Side-chain replacements in an antibody Fv against a CENP-V/GFA domain-containing protein

The target was a CENP-V/GFA domain-containing protein from Alphaproteobacteria: MPKRKTFTGGCLCGNITFRVEGPPVWPHYCSCSMCQKWSGAPAMGWVDFPLAGLAWTRGTPKLVRTPQKSQRGFCPDCGSGLFAQDDGSDTICLTIGVIDQKNSLVPESHSYRGKAPKWLCLAVPEPKSDA

The starting Fv, numbered sequentially along each chain: VH: EVQLQESGPSLVKPSQTLSLTCSVTGDSITKYTWSWIRKFPGNKLEYMGYINNTGSTDYHPSLKSRISITRDTSKNQYYLQLNSVTTEDTATYYCARLSDGYWGQGTSVTVSS VL: DIVLTQSPATLSVTPGDSVSLSCRASQSENDKLHWYQQKSHESPRLLIKYVSKRESGIPSRFSGSGSGTDFTLSINSVETEDFGMYFCQQTEFGMVTFGGGTKLEIK

Here is the predicted structure of the unmutated complex.
Amino acid sequence: MPKRKTFTGGCLCGNITFRVEGPPVWPHYCSCSMCQKWSGAPAMGWVDFPLAGLAWTRGTPKLVRTPQKSQRGFCPDCGSGLFAQDDGSDTICLTIGVIDQKNSLVPESHSYRGKAPKWLCLAVPEPKSDA
Amino acid sequence: EVQLQESGPSLVKPSQTLSLTCSVTGDSITKYTWSWIRKFPGNKLEYMGYINNTGSTDYHPSLKSRISITRDTSKNQYYLQLNSVTTEDTATYYCARLSDGYWGQGTSVTVSS
Amino acid sequence: DIVLTQSPATLSVTPGDSVSLSCRASQSENDKLHWYQQKSHESPRLLIKYVSKRESGIPSRFSGSGSGTDFTLSINSVETEDFGMYFCQQTEFGMVTFGGGTKLEIK
């Protein structure tokens, strides 16, 4: 039976909220130059969900096109970055920080780690092992 | 259980239009992105393009001038149309939902006089 | 356009051998690198997503690793049902690309 979990979240000001049904896939950090410039941070946290399971329960994000046929969504009132999506993808990649259940979304990898500032000390937690 | 099945002609003459149908059962085509891929003799795969959940399309740049992907949501089918074919379009054609790895069985198409 | 180069083109092994298949990307990518198996007269079968995430039902002898431009599919103790073609695929930024494939064949 698939793991079906409901996740919720929203922007800083509350004008945009969402519900998304899982399963979540590939929580991870990213330090590519786009993630750094978009957030102002040396890394962003991301997680994929099935696009079909997403519902905006209040408002909708404003969109900005990014290179290579992708887009990012943010709240125009408060600036919160909410998602990224490649064109044609069946997943939506939400920023972990806007998800209410973020403690359950443990990063598994760090994409573009070599592009982060050299002082960044951000570990990918060891997987809690299977038995 | 999602199933995809390609149908269409196995032989097409040069300069004609290749038209293929993908019939989908077990899920609605309006909820996902659906792709066409072909495998040439010699086992080379080429991504041809997609139609997404809202009906928007995008195509491989080398095919953009002669390819069209469409859908009929009432039949739960999507389609490939490739105009002005040559012998170089001879391939096995697959429909697929790539996000979770559902592929049709493939249909062999030969372009020959 | 990102190009995925797989090597070797053909790998001849005896069942029980452990093998590694290489996929090299022409530019760094965001770990949206996936692996497929295709046996003769079958459709491609998704093995691994996001470099290292085995799909449901895929045996644990398959594993993936790598980052940046260099990615590897490893098969620990090859079984007779493993012979066939293996393709890497990338899905970054909206357009899918496949590698040229590696044929795994019996020695």

All structures and binding changes here were computed, not measured in the lab.

Given VH S99K and VL D31N/Y50F/K53H, the first variant was expected to fall far short of the starting baseline in binding. In the baseline, VH Ser99 hydrogen-bonded to target Asp90, VL Asp31 to target Ser111 and VL Tyr50 to target Asp48, while VL Lys53 formed a salt bridge with target Glu108. All these polar contacts were disturbed together, and the variant could not be placed reliably, so no single cause stood out.

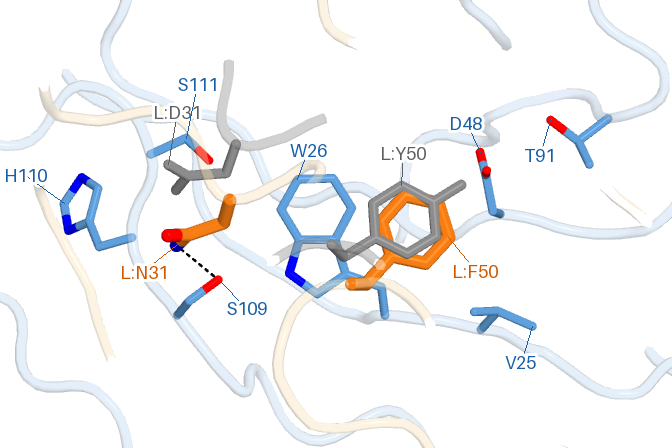
VL D31N/Y50F near target Val25, Trp26, Asp48 and Ser111, with old side chains gray, new ones orange and target residues blue. Throughout, dashed lines are the polar contacts of just the one model drawn; the description keeps to bonds found in a majority of the models.

With VH Y50F and VL Y50W, recognition of the target was predicted to deteriorate. VH Phe50 lay against target Asp87 and Gly88 but lacked tyrosine's hydrogen bond to the Gly88 backbone. VL Trp50 still covered target Val25 and Trp26 but lost the bond to Asp48. Both stayed aromatic, which suggested that at least one of the hydroxyls mattered.

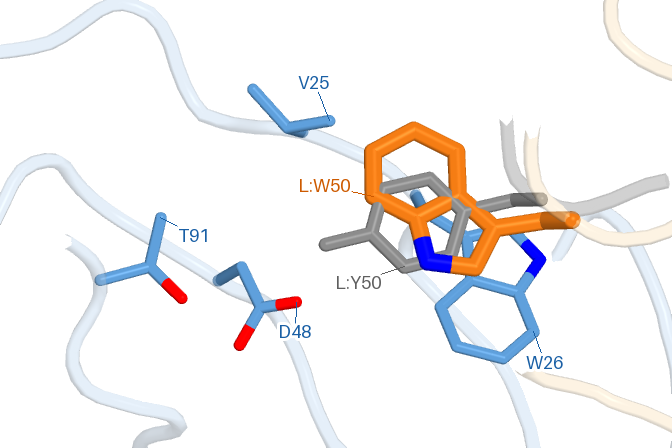
VL Y50W beside target Val25, Trp26 and Asp48.

In the VH Y32K and VL S28G/N30D mutant, predicted binding was greatly diminished, and no dependable pose emerged. VH Tyr32 had rested on target Asp90. VL Ser28 only grazed target Tyr112, whereas VL Asn30 hydrogen-bonded to both Ser111 and Tyr112. Aspartate lacks asparagine's side-chain hydrogen-bond donor, one possible reason for the result.

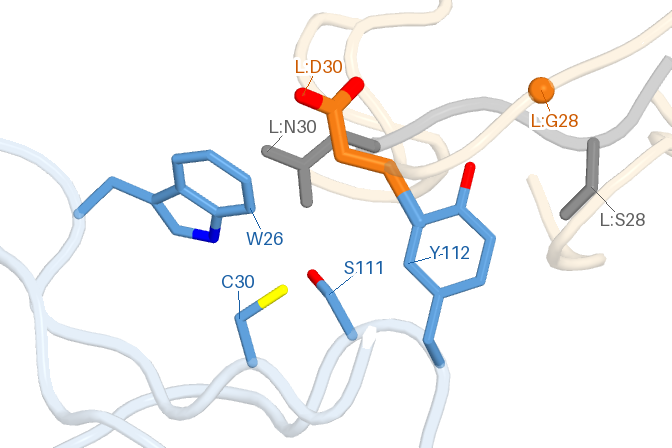
VL S28G/N30D near target Trp26, Ser111 and Tyr112.

The VH N53H and VL D31P/E55A/V96A replacements increased the modelled affinity, and this variant became the baseline. In CDR-H2, His53 settled against target Leu51, which asparagine had hardly reached. In CDR-L1, Pro31 gave up the bond to target Ser111 but kept the contact with Trp26, a plausible partner for its nonpolar ring. VL positions 55 and 96 made no lasting target contact. Elsewhere, VH Asn52 and VL Glu29 gained hydrogen bonds to the backbone of target Asp87 and Tyr112 respectively, while VL Glu92 lost its bond to Tyr112. The credit belonged to the set as a whole.

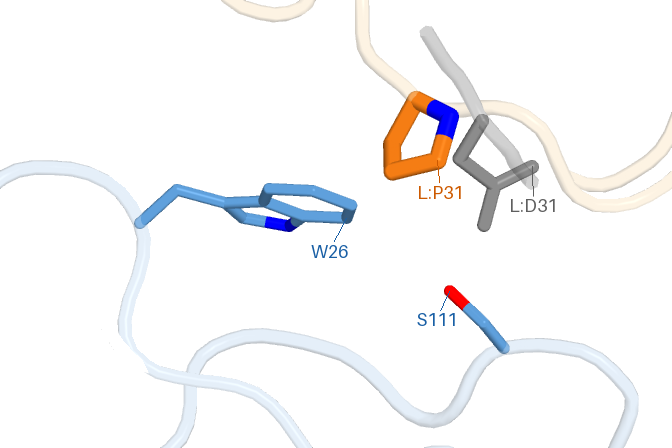
VL D31P beside target Trp26 and Ser111.

The computed outcome of VH Y50L and VL Y50A/F93D/G94A was a strongly destabilized complex, with no trustworthy pose. The rings removed had covered separate patches: VH Tyr50 on target Asp87 and Gly88, VL Tyr50 on Val25 and Trp26, and VL Phe93 on Gln68 and Asp86. The new aspartate may also have been repelled by target Asp86.

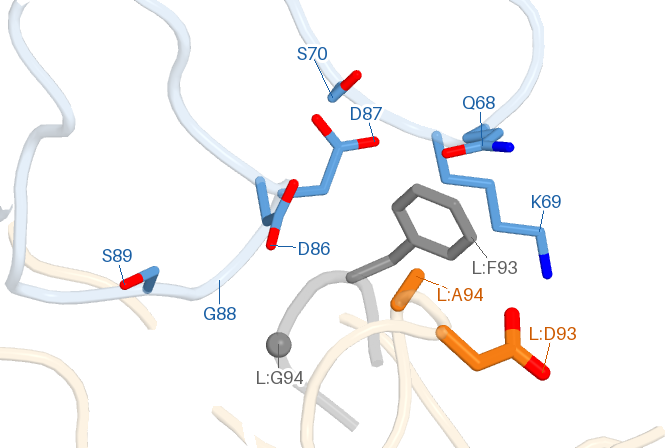
VL F93D/G94A near target Gln68, Lys69, Asp86 and Gly88.

The combination of VH T33Y and VL F93W/G94D was predicted to be sharply affinity-reducing. Its pose was uncertain, but in the baseline the small VH Thr33 hydrogen-bonded to both target Gly88 and Asp90, a fit that tyrosine would probably struggle to reproduce. In CDR-L3, tryptophan added bulk by target Gln68, and aspartate put a negative charge near target Asp86.

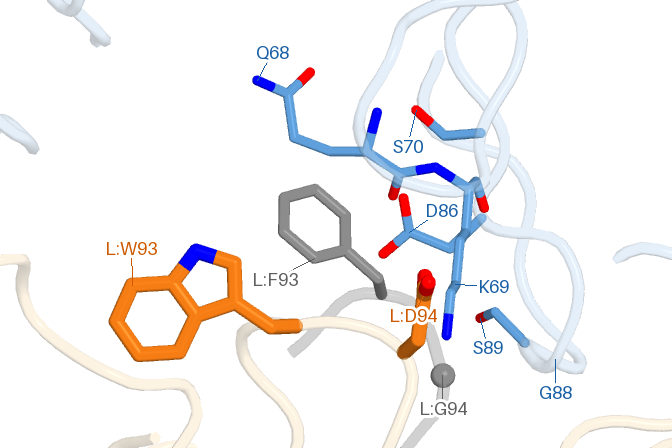
VL F93W/G94D laid onto the baseline pose, near target Gln68, Asp86 and Gly88.

Given VH R97I and VL F93Y, the variant was expected to bind less well than the baseline. VH position 97 only brushed target Asp90 with either side chain. VL Tyr93 gained a hydrogen bond to target Gln68 but lost phenylalanine's packing and backbone bond with Asp86. The new bond may not have repaid that loss, though an indirect effect of removing the arginine remained possible.

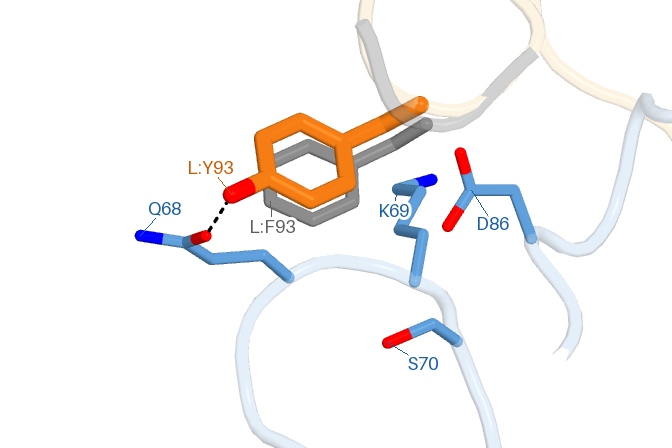
VL F93Y beside target Gln68, Lys69, Ser70 and Asp86.

With VL P31L/G94Y, recognition was predicted to deteriorate badly. VL Leu31 did not keep proline's contact with target Trp26, so being nonpolar was apparently not enough there. VL Gly94 had skimmed target Asp86, Gly88 and Ser89. Tyrosine in its place leaned on target Lys69, and neighboring VL Phe93 lost its packing on Asp86.

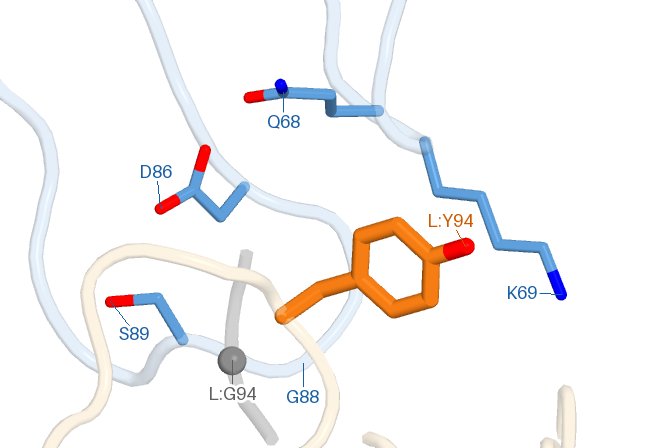
VL G94Y near target Lys69, Asp86, Gly88 and Ser89.

For the VL Y50D/G94N mutant, computed binding fell steeply and the pose was unresolved. Aspartate at VL 50 replaced the ring over target Val25 and Trp26 with a charge close to target Asp48, probably a poor match for both. Asparagine at VL 94 added a side chain where glycine had already reached the target loop.

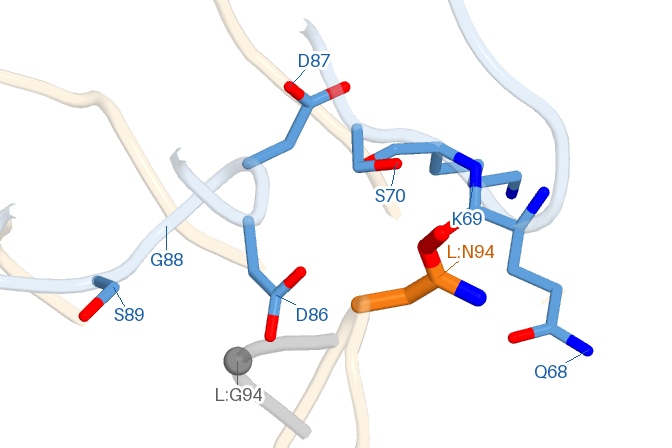
VL G94N near target Asp86, Asp87, Gly88 and Ser89.

The VL Y50L/G94S replacements decreased the predicted affinity. VL Leu50 touched target Val25 but no longer Trp26. VL Ser94 made a new hydrogen bond to the backbone of target Gly88, yet VL Phe93 again lost its packing on Asp86. Even a small side chain at 94 may have unsettled its neighbor, although the missing tyrosine could also have explained the decline.

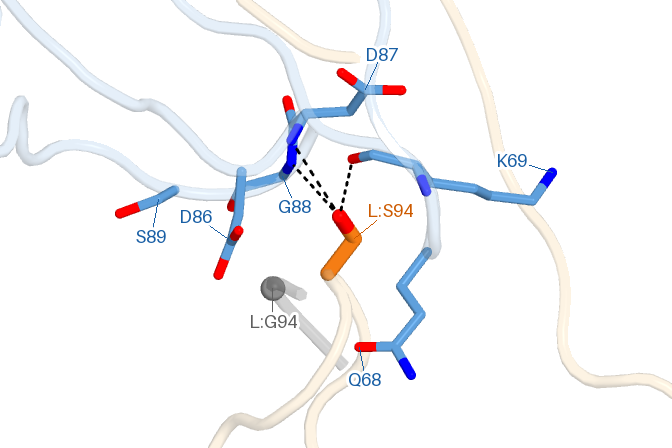
VL G94S near target Asp86, Gly88 and Ser89.

The modelled outcome of VH S99V and VL S28D/R54L/G94F was a much less stable complex. VH Val99 still touched target Asp90 but had no hydroxyl to bond with it. VL 28 remained marginal and VL 54 stayed off the target. VL Phe94 rested on target Lys69, as tyrosine had, while packing was lost between VL Phe93 and target Asp86 and between VH Tyr50 and target Asp87.

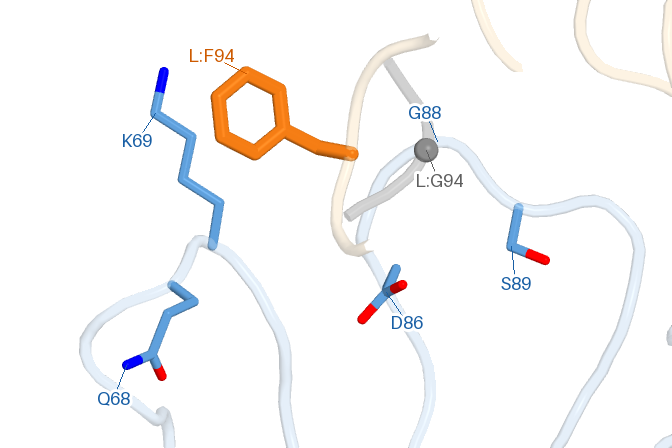
VL G94F near target Lys69, Asp86 and Gly88.

The pair VH K31L and VL K53I was predicted to be affinity-enhancing and was carried forward as the baseline. VH Leu31 reached target Ala52, where lysine had made no stable contact. VL Ile53 traded the salt bridge with target Glu108 for packing on Trp26. Exposed salt bridges often contribute little, so nonpolar contact may have been worth more at these edges. At target Asp90, VH Thr33 exchanged its side-chain hydrogen bond for packing, and VH Ser99 lost its packing.

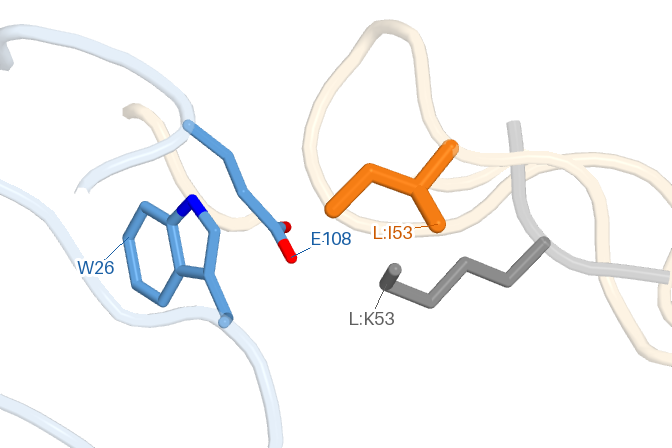
VL K53I beside target Trp26 and Glu108.

Given VH R97F and VL G94Y, binding was expected to fall well below the baseline. Neither new ring held a target contact, and the pose shifted. VH Thr33 regained its bond to target Asp90, VH Asn52 bonded to the target Gly88 backbone, and VL Ile53 reached target Glu108. However, VH Thr33 let go of Gly88 and VH Tyr32 left Asp90, suggesting that the extra bulk had dislodged the target loop from CDR-H1.

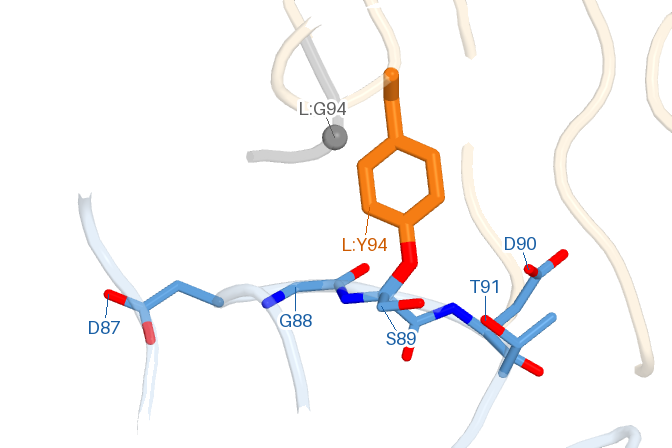
VL G94Y with target Asp87, Gly88, Ser89 and Asp90.

With VH Y50I and VL Y50S, recognition was predicted to worsen greatly, and the model gave no credible pose. Isoleucine could not supply VH Tyr50's hydrogen bond to the target Gly88 backbone. Serine kept a hydroxyl at VL 50, but was probably too short to cover target Trp26 or reach Asp48.

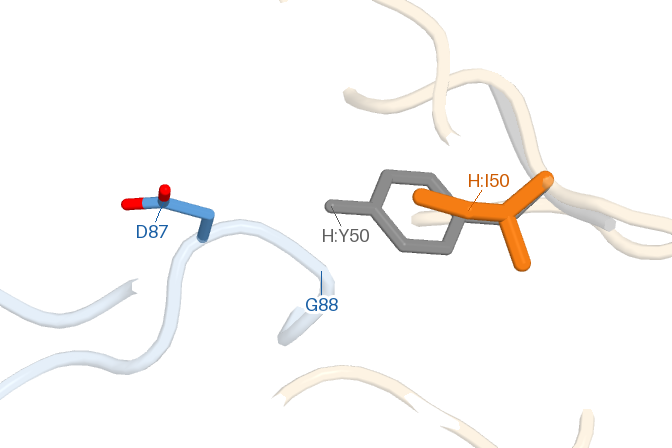
VH Y50I laid onto the baseline pose, beside target Asp87 and Gly88.

In the VH D58Q and VL G94E mutant, computed binding was severely diminished. Glutamine removed the charge behind VH Asp58's salt bridge with target Lys69, while glutamate brought bulk and negative charge toward the already acidic target loop around Gly88. Without a reliable pose, these effects could not be separated.

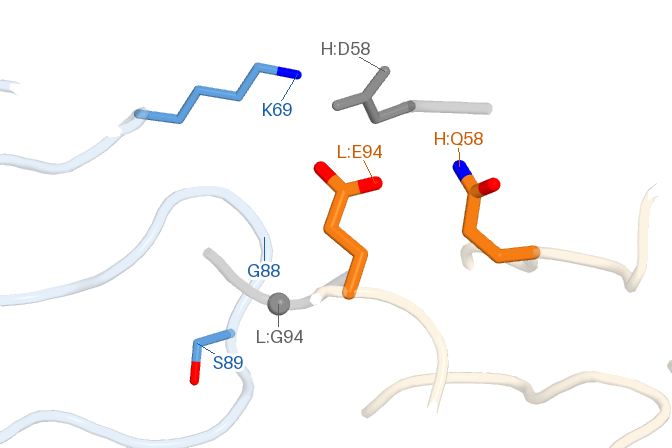
VH D58Q and VL G94E near target Lys69, Gly88 and Ser89.

The VH W34V and VL S52T/I53L replacements raised the predicted affinity, giving a new baseline. VL Leu53 kept the contact with target Trp26 and also lay against Glu108, perhaps because leucine branches farther from the backbone than isoleucine. VH 34 and VL 52 had no persistent target contact before or after, so the contacts did not reveal whether they helped.

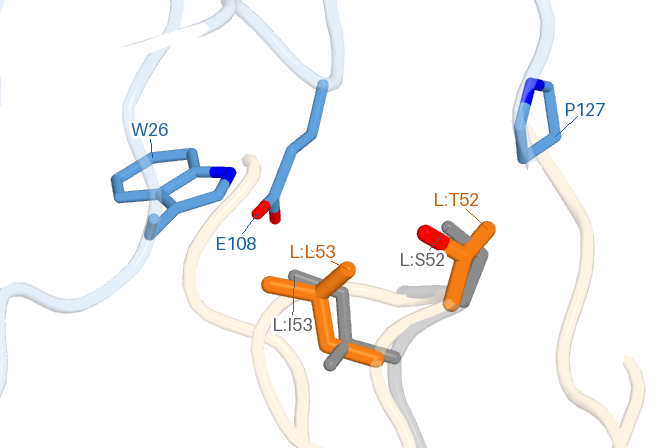
VL S52T/I53L near target Trp26, Glu108 and Pro127.

The computed outcome of VH Y50K and VL E29K/Y50L/F93Y was a heavily destabilized complex with no settled pose. Both Tyr50 residues lost their rings and hydroxyls, and lysine replaced VL Glu29, which had rested on target Tyr112. VL Phe93, by then lying along target Gln68, Lys69 and Ser70 with a backbone bond to Gly88, was also altered, so several anchors changed together.

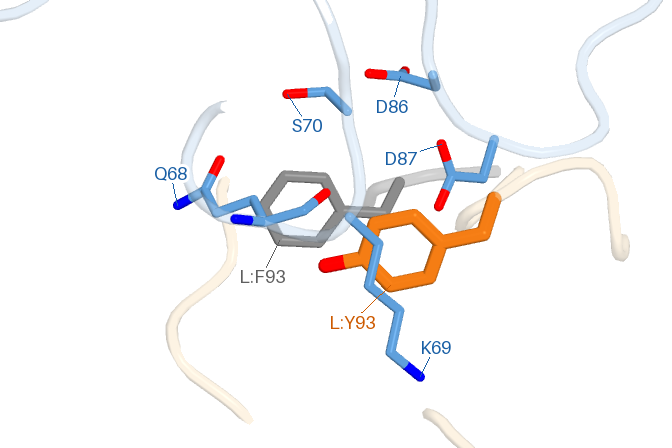
VL F93Y near target Gln68, Lys69, Ser70 and Asp86.

The best design overall carried VH K31L/W34V/N53H and VL D31P/S52T/K53L/E55A/V96A. It had a confidently modelled interface and was predicted to bind far better than the start: VH: EVQLQESGPSLVKPSQTLSLTCSVTGDSITLYTVSWIRKFPGNKLEYMGYINHTGSTDYHPSLKSRISITRDTSKNQYYLQLNSVTTEDTATYYCARLSDGYWGQGTSVTVSS VL: DIVLTQSPATLSVTPGDSVSLSCRASQSENPKLHWYQQKSHESPRLLIKYVTLRASGIPSRFSGSGSGTDFTLSINSVETEDFGMYFCQQTEFGMATFGGGTKLEIK

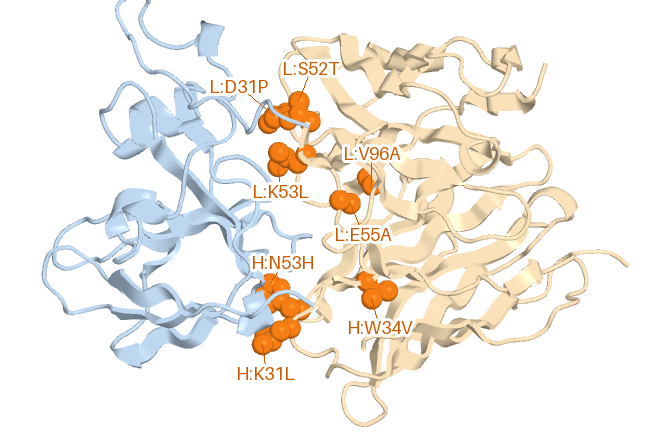
The whole final complex, with the target pale blue, the binder pale orange and side chains that differ from the start as orange spheres.

The predictions favored a close, polar fit around the target loop from Asp86 to Asp90. VH Thr33 and Tyr50 supplied hydroxyls to the Gly88 backbone, VH Asn52 bonded to the Asp87 backbone, and VH Ser99 and Tyr32 met Asp90. Complementary charges flanked this patch, with VL Lys32 on target Asp86 and VH Asp58 on target Lys69, beside the ring of VL Phe93.

Around target Trp26, they favored tyrosine at VL 50, which also bonded to target Asp48, with proline at VL 31 and leucine at VL 53. At the target's Leu51 and Ala52, they favored the added packing of VH His53 and Leu31.

They argued against replacing either Tyr50 or VL Phe93, and against any of the side chains tried in place of VL Gly94, especially large or acidic ones. Every replacement came with others, so these preferences remained inferences from combinations.